User: How does this starting nanobody sit on its target, the putative sulfurtransferase DsrE?

Target: MAKLGILLTLGPFQFENWETASNVANAALDKGHEVQMFFYLDGVYNPIKCQTFPDWSVLPKDRFAELVKKGANIIACGVCVNARGLEKGKDYIDGVTVGGLPDFAQIMSEVDSLVTL

Starting design: QVQLQESGGGLVQPGSSLRLSCAASGFTFSDYTMHWVRQAPGKGPEWVSIIFPYPGIINYATSVKGRFSISRDNPSKTLYLQMNSLRPEDSAVYYCARPAGPYIIRIKRGEFAYRGQGTQVTVSS

Folding the sequences together gives this model.
Amino acid sequence: MAKLGILLTLGPFQFENWETASNVANAALDKGHEVQMFFYLDGVYNPIKCQTFPDWSVLPKDRFAELVKKGANIIACGVCVNARGLEKGKDYIDGVTVGGLPDFAQIMSEVDSLVTL
Amino acid sequence: QVQLQESGGGLVQPGSSLRLSCAASGFTFSDYTMHWVRQAPGKGPEWVSIIFPYPGIINYATSVKGRFSISRDNPSKTLYLQMNSLRPEDSAVYYCARPAGPYIIRIKRGEFAYRGQGTQVTVSS
């Protein structure tokens, strides 16, 4: 069993890094690894619950909700959330917590590898 | 043709300070996490510190936390390590290091895809 960290800094509106991040996280969880995720900068937009994309798209919110259900620990940077006018209880799916850089430092101290997207 | 060149090492007394520099070329410096790693004679490499390309993300090994400070200057493609309150156990060759790519970083090992030739730090009376 390994511990995998994922730092996601890009939002879902211009990039598909959330899809890569969620695919890597799902694969790790399916192999019995631990997954800890930190959303930073524009990455804090990924787990917002009011998303609409073109027909037939898998939505970022649905992917991250599944990861939470599978036991991933997902933290968004509160400074980044506040700077973007987001509010956890209003805008976020359930199971994503708001923290800070000390929480990311803890993630780095615990994980074997870090993927940055 | 990734190139990393460390400098600033030397022989100093306990309690002294040193500032290490690492000149980088051959890659987009601002896209990568950068690391300091040290290796004492007869020991394996020991990870010392990490700095991300994003503001405010820095971490240290517990053995140096509070005494060492990592920084970077992206325009000059230079990585720094300010070492304060040096102890004999800090004696080692210090390397700046870069991971193989910008996306995957192995945190619990002192082994990285690229490192320079190193700069010797010796702390003794």

Model: All structures and binding effects described here are computed, and none is measured. Numbering runs sequentially along each chain, without an antibody scheme.

The binder uses two loops. In CDR2, F52, Y54, I57 and N59 cover a largely hydrophobic patch formed by the target's strand residues L7, Y40 and L114 and helix residues F104 and M108. In CDR3, Y103, I105 and L107's starting counterpart I107 make backbone hydrogen bonds with target T116, L114 and D112, respectively, like an added strand. Binder K108 forms a salt bridge with target D112.

User: Taking that as the parent, what does I57R do?

Model: It is predicted to bind much more weakly. In CDR2, I57 lies against target Y40 and F104, and with arginine the binder cannot be placed reliably. A charge probably suits those aromatic surroundings poorly.

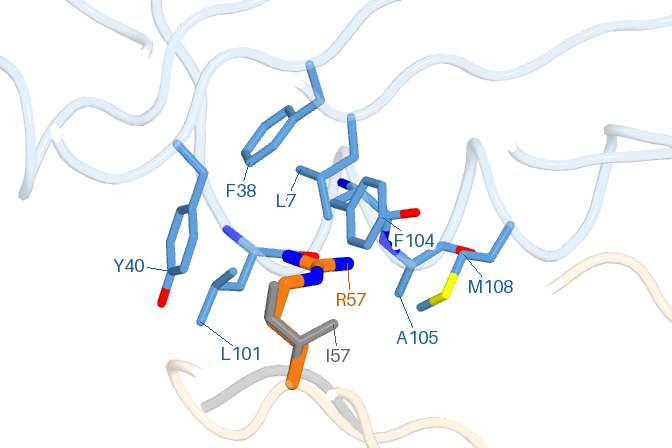
I57R is overlaid on the parent's pose near target Y40 and F104, with the old side chain gray, the new one orange and target residues blue. Throughout, dashed lines are the polar contacts of just the one model drawn; only those that persist from model to model count as bonds in the text.

User: And Y103W, in CDR3?

Model: Predicted binding is unchanged, so the parent stays. Either residue bonds to target T116 through the backbone, which may explain why the ring matters little.

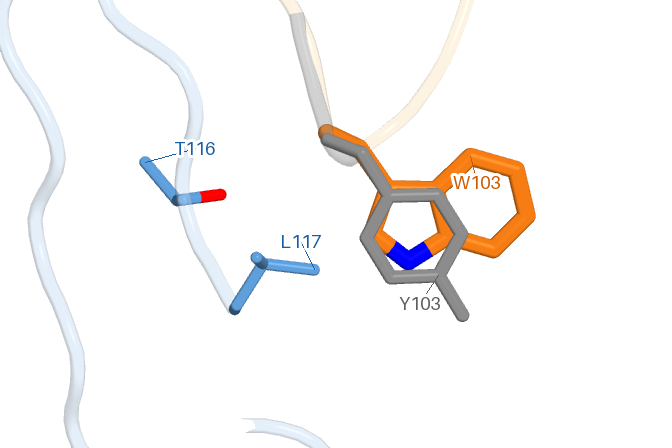
Y103W is shown beside target T116 and L117.

User: What about I105W?

Model: The calculation strongly disfavors it. Binder I105 both hydrogen-bonds to target L114 and rests against it, while the mutant has no dependable pose. Tryptophan may be too bulky for this strand pairing.

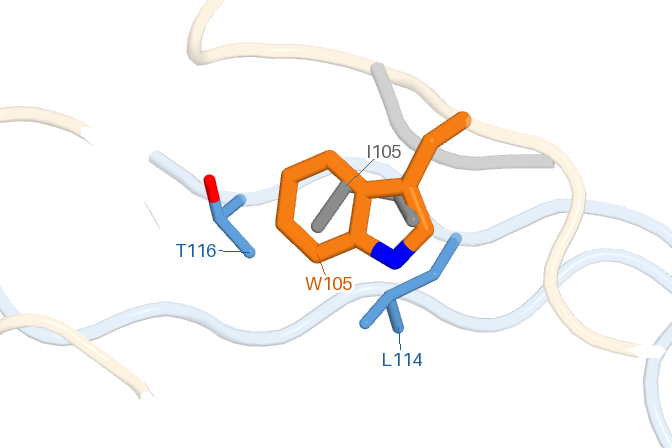
I105W is shown with target L114 and T116.

User: How does F52Y fare in CDR2?

Model: It ranks far worse. Binder F52 nestles among target L7, F104, M108 and L114, and adding a hydroxyl leaves the docking uncertain. Burying a polar group there is probably costly.

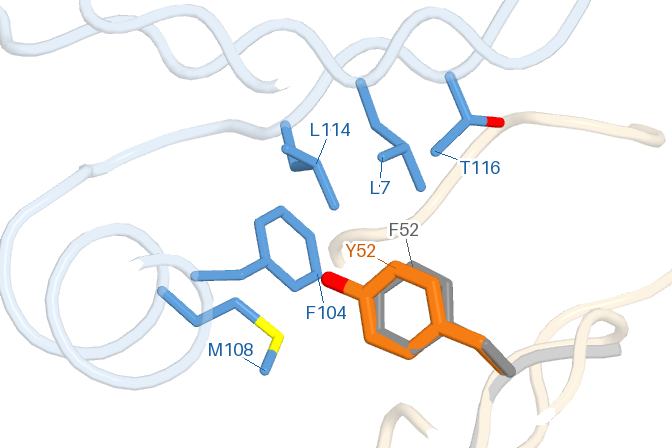
F52Y is overlaid on the parent's pose among target L7, F104, M108 and L114.

User: And F52G?

Model: Predicted binding is greatly reduced, and no clear pose emerges. Glycine has no side chain to offer those hydrophobic target residues, so it presumably leaves a cavity.

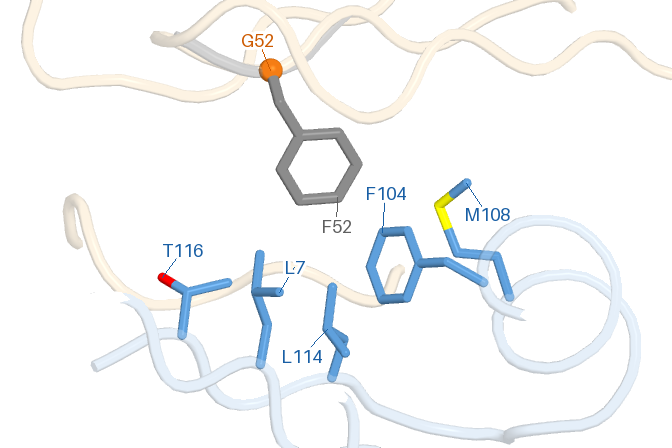
F52G is superimposed on the parent's pose near target L7, F104, M108 and L114.

User: What happens with I104W in CDR3?

Model: This mutation is predicted to be very harmful. Binder I104 only grazes target L114 and V115, yet the tryptophan candidate has no reliable placement. Such light contacts do not explain the loss, though the large double ring may fit badly.

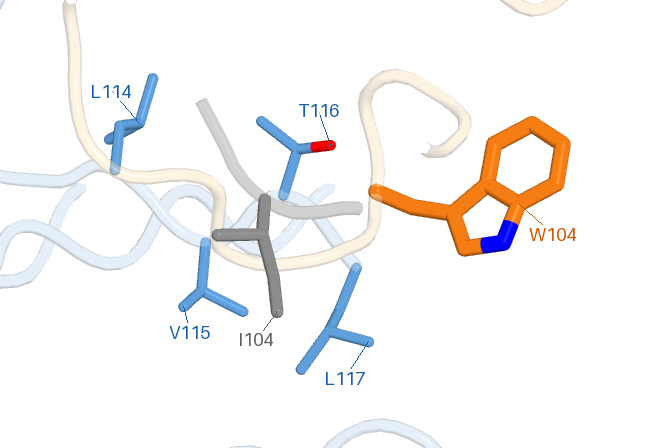
I104W is overlaid on the parent's pose beside target L114 and V115.

User: What about I50V in CDR2?

Model: It ranks about the same and is not kept. Valine sits against target M108, which isoleucine only brushes, while binder K108 loses its salt bridge to target D112. These changes may be minor or may cancel.

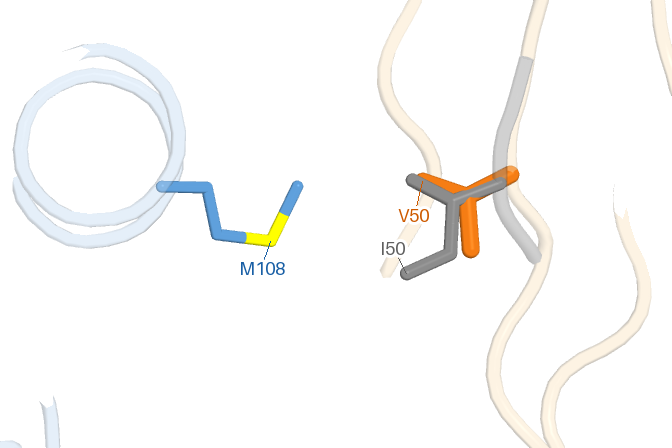
I50V is shown next to target M108.

User: And F52N?

Model: The candidate is predicted to bind far more weakly, with no trustworthy pose. Asparagine puts a small polar amide where phenylalanine meets the target's hydrophobic patch. Together with tyrosine and glycine, it suggests that binder position 52 needs nonpolar bulk.

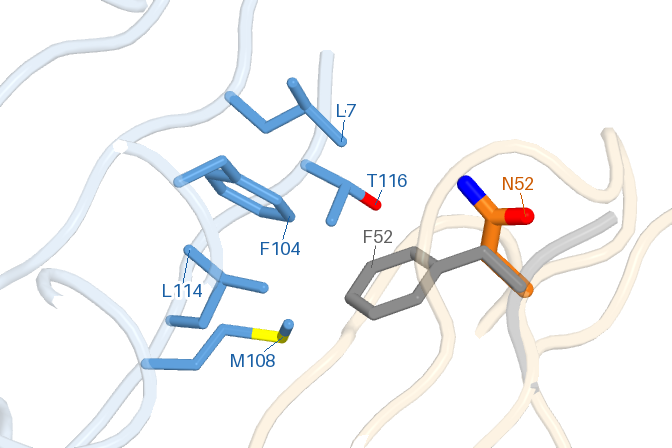
F52N is laid onto the parent's pose among target L7, F104, M108 and L114.

User: What does I107L do in CDR3?

Model: Predicted binding is improved, and this candidate becomes the parent. Leucine keeps the contacts with target M108 and L114 and the backbone bond to target D112. Elsewhere, binder F52 now reaches target T116, and binder I57 reaches target L7. Moving the side chain's branch point may let both loops settle more closely.

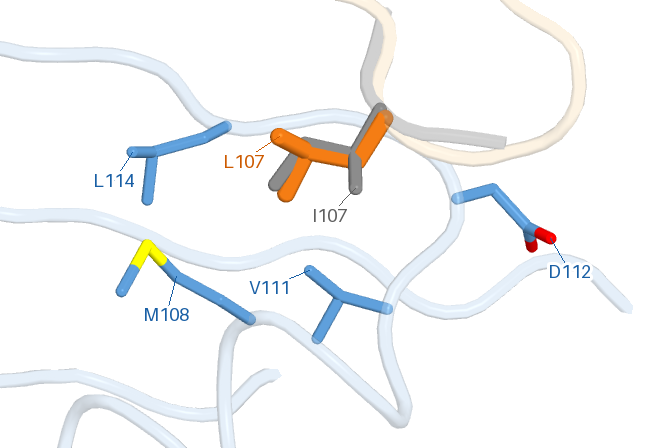
I107L is shown with target M108, V111, D112 and L114.

User: How about N59M in CDR2?

Model: It ranks level with the parent, which stays. Asparagine contacts target M108, and methionine extends along that helix to F104 and A105. However, binder F52 loses its contact with target T116, and binder L107 its backbone bond to target D112, possibly offsetting the extra packing.

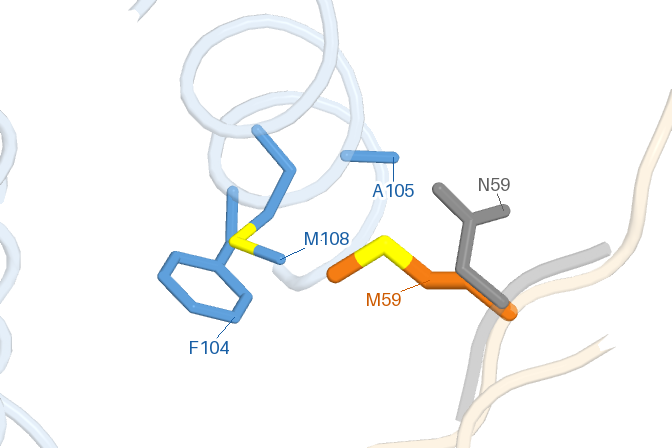
N59M is shown against target F104, A105 and M108.

User: And T33S, in CDR1?

Model: It is predicted to be harmless, but is not carried forward. Neither residue makes lasting contact with the target, so the missing methyl group probably matters little.

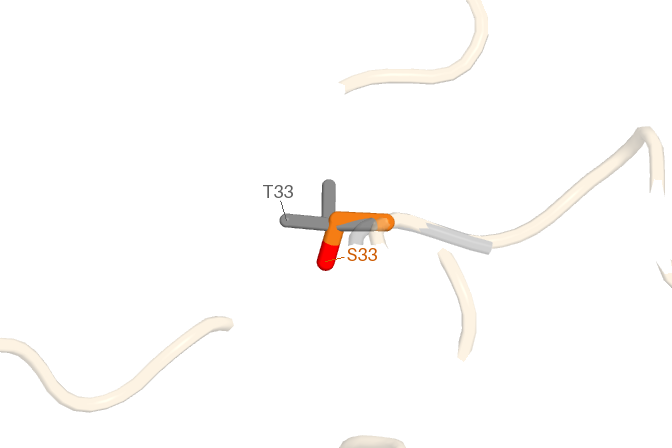
T33S is shown with no target residue near enough to draw.

User: What about I58T in CDR2?

Model: Predicted binding is essentially unchanged, and the parent stays. Neither side chain engages the target steadily. The neighboring binder residue N59 gains a contact with target A105, without evident benefit.

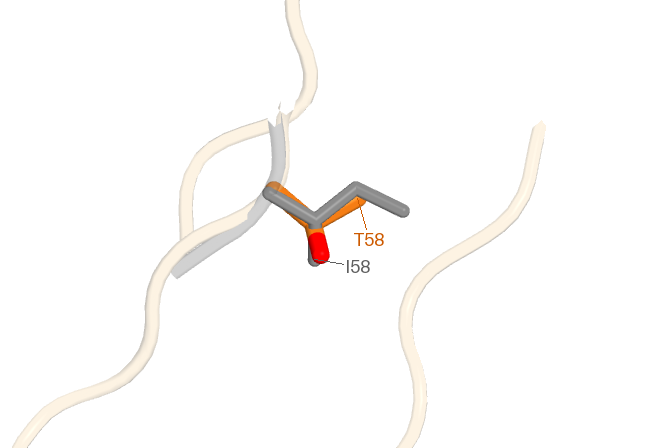
I58T is shown without target residues, as none lies close enough.

User: What if P55E, I57L and R106D come together?

Model: The combination ranks about the same and is set aside. In CDR2, E55 keeps proline's backbone hydrogen bond to target Y40, and L57 covers target L7, Y40 and F104 as isoleucine does. In CDR3, position 106 only skims target D112 and S113 with either charge. Individual effects could be hidden in the total.

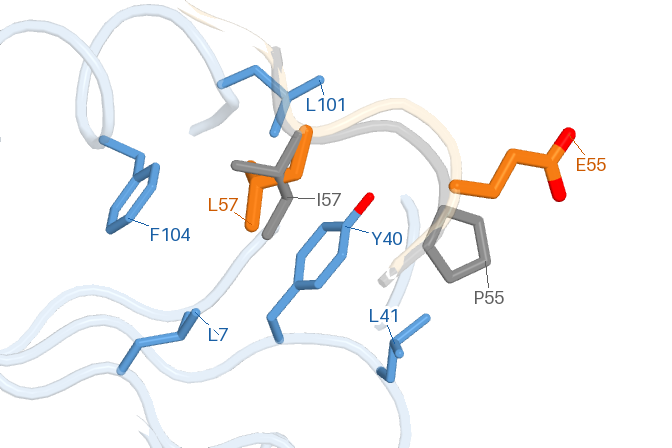
I57L and P55E are shown near target L7, Y40, L41 and F104.

User: How does I105V fare?

Model: It is strongly disfavored. Valine is just one carbon shorter than the isoleucine lying against target L114, yet the pose becomes uncertain. Since tryptophan also ranks far worse, this position seems to need a closely matched size.

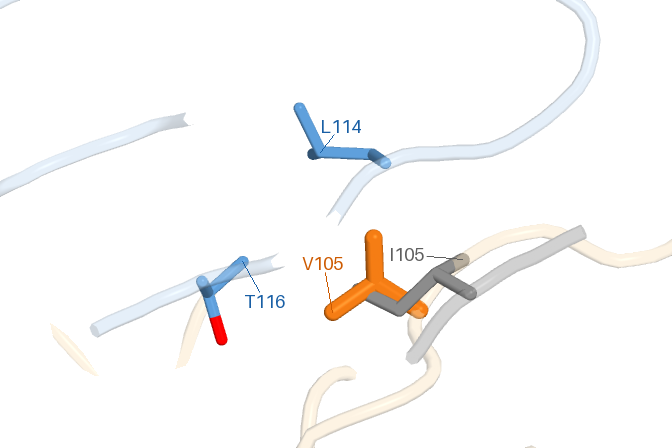
I105V is overlaid on the parent's pose beside target L114 and T116.

User: And P55E and I57L with I58P?

Model: Predicted binding is sharply reduced. The parent's contacts from positions 55 and 57 to target L7, Y40 and F104 can no longer be modelled confidently. P55E and I57L are tolerated alongside R106D, so suspicion falls on proline, which could distort the CDR2 backbone, although I58P is not tested alone.

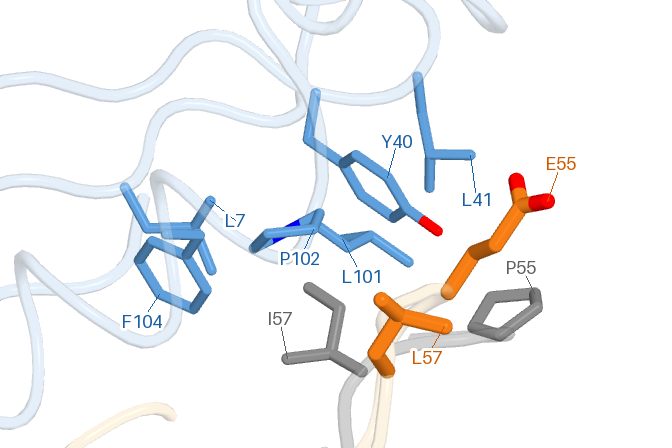
I57L and P55E are laid onto the parent's pose near target L7, Y40 and F104.

User: What about Y103F, L107I and E111D, all in CDR3?

Model: Together they are predicted to be harmless, and the parent stays. Binder F103 keeps the backbone bond to target T116, and binder position 111 has no steady contact either way. Binder I107 retains target D112 and L114 but trades target M108 for S113. Binder K108 gains a backbone bond to target D112, while binder I57 loses target L7. Something here may compensate for undoing I107L, but its source is unclear.

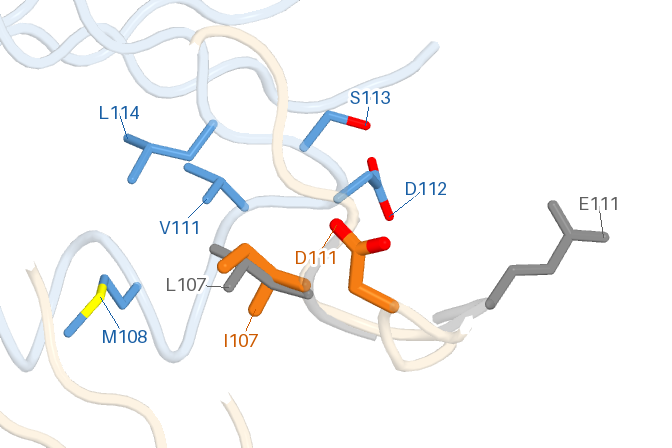
L107I and E111D are shown with target M108, D112, S113 and L114.

User: What does I57L do alone?

Model: It is predicted to bind more tightly, giving a new parent with both I107L and I57L. Leucine touches the same target residues, L7, Y40 and F104, and binder K108 gains a backbone bond to target D112. Leucine's shape may suit the patch better, a benefit that P55E, R106D or both apparently mask.

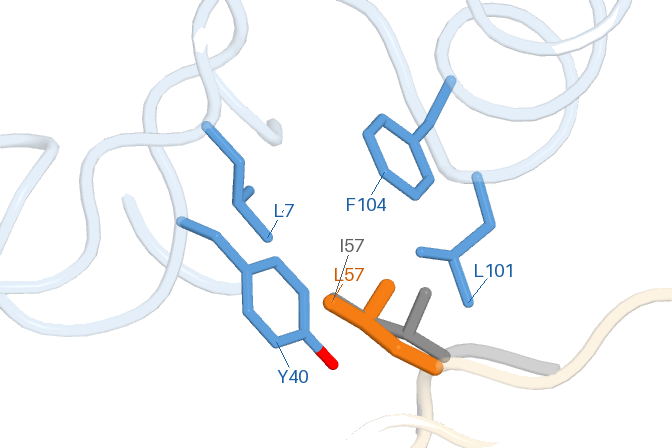
I57L is shown among target L7, Y40, L101 and F104.

User: And F52L in CDR2, with P102I and I104F in CDR3?

Model: This candidate ranks far better and becomes the parent. Binder L52 keeps only target F104, giving up target L7, M108, L114 and T116. Binder I102 preserves proline's backbone bond to target T116. The binder's new F104 lies against target S113 and V115, whereas isoleucine only grazes that strand.

Elsewhere, binder N59 gains hydrogen bonds to target S109 and the backbone of target A105, and binder I105 loses its packing against target L114. Better coverage of the strand and the new bonds to the helix may outweigh the losses, but no single mutation can take the credit.

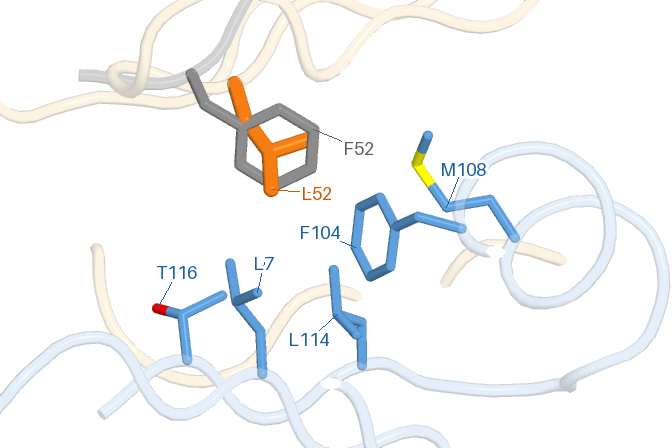
F52L is shown with target L7, F104, M108, L114 and T116.

User: Which design is best overall?

Model: The one carrying F52L, I57L, P102I, I104F and I107L. It ranks far better than the start, and its interface is predicted with confidence.

Its sequence is: QVQLQESGGGLVQPGSSLRLSCAASGFTFSDYTMHWVRQAPGKGPEWVSIILPYPGLINYATSVKGRFSISRDNPSKTLYLQMNSLRPEDSAVYYCARPAGIYFIRLKRGEFAYRGQGTQVTVSS

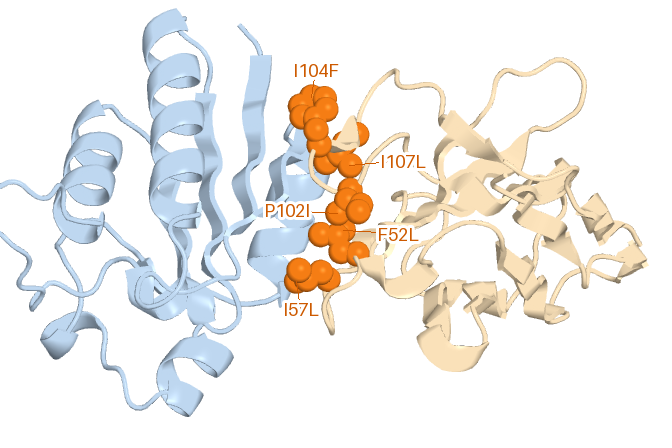
The whole final complex is shown with the target pale blue, the binder pale orange and side chains that differ from the start as orange spheres.

User: What does this target want from a binder?

Model: The predictions favor a CDR3 whose backbone pairs with target D112, L114 and T116, through binder positions 102, 103, 105, 107 and 108. Along that loop they prefer isoleucine at 105 and leucine at 107, and accept several aromatics at 103. Binder F104 is favored in combination with L52 and I102.

In CDR2, they favor nonpolar side chains at 52 and 57 against target F104, with binder Y54 and L57 covering target L7 and Y40, and binder N59 hydrogen-bonding to the target helix.

In the binder, the calculation disfavors arginine at 57, glycine or polar groups at 52, tryptophan at 104 or 105, valine at 105 and probably proline at 58.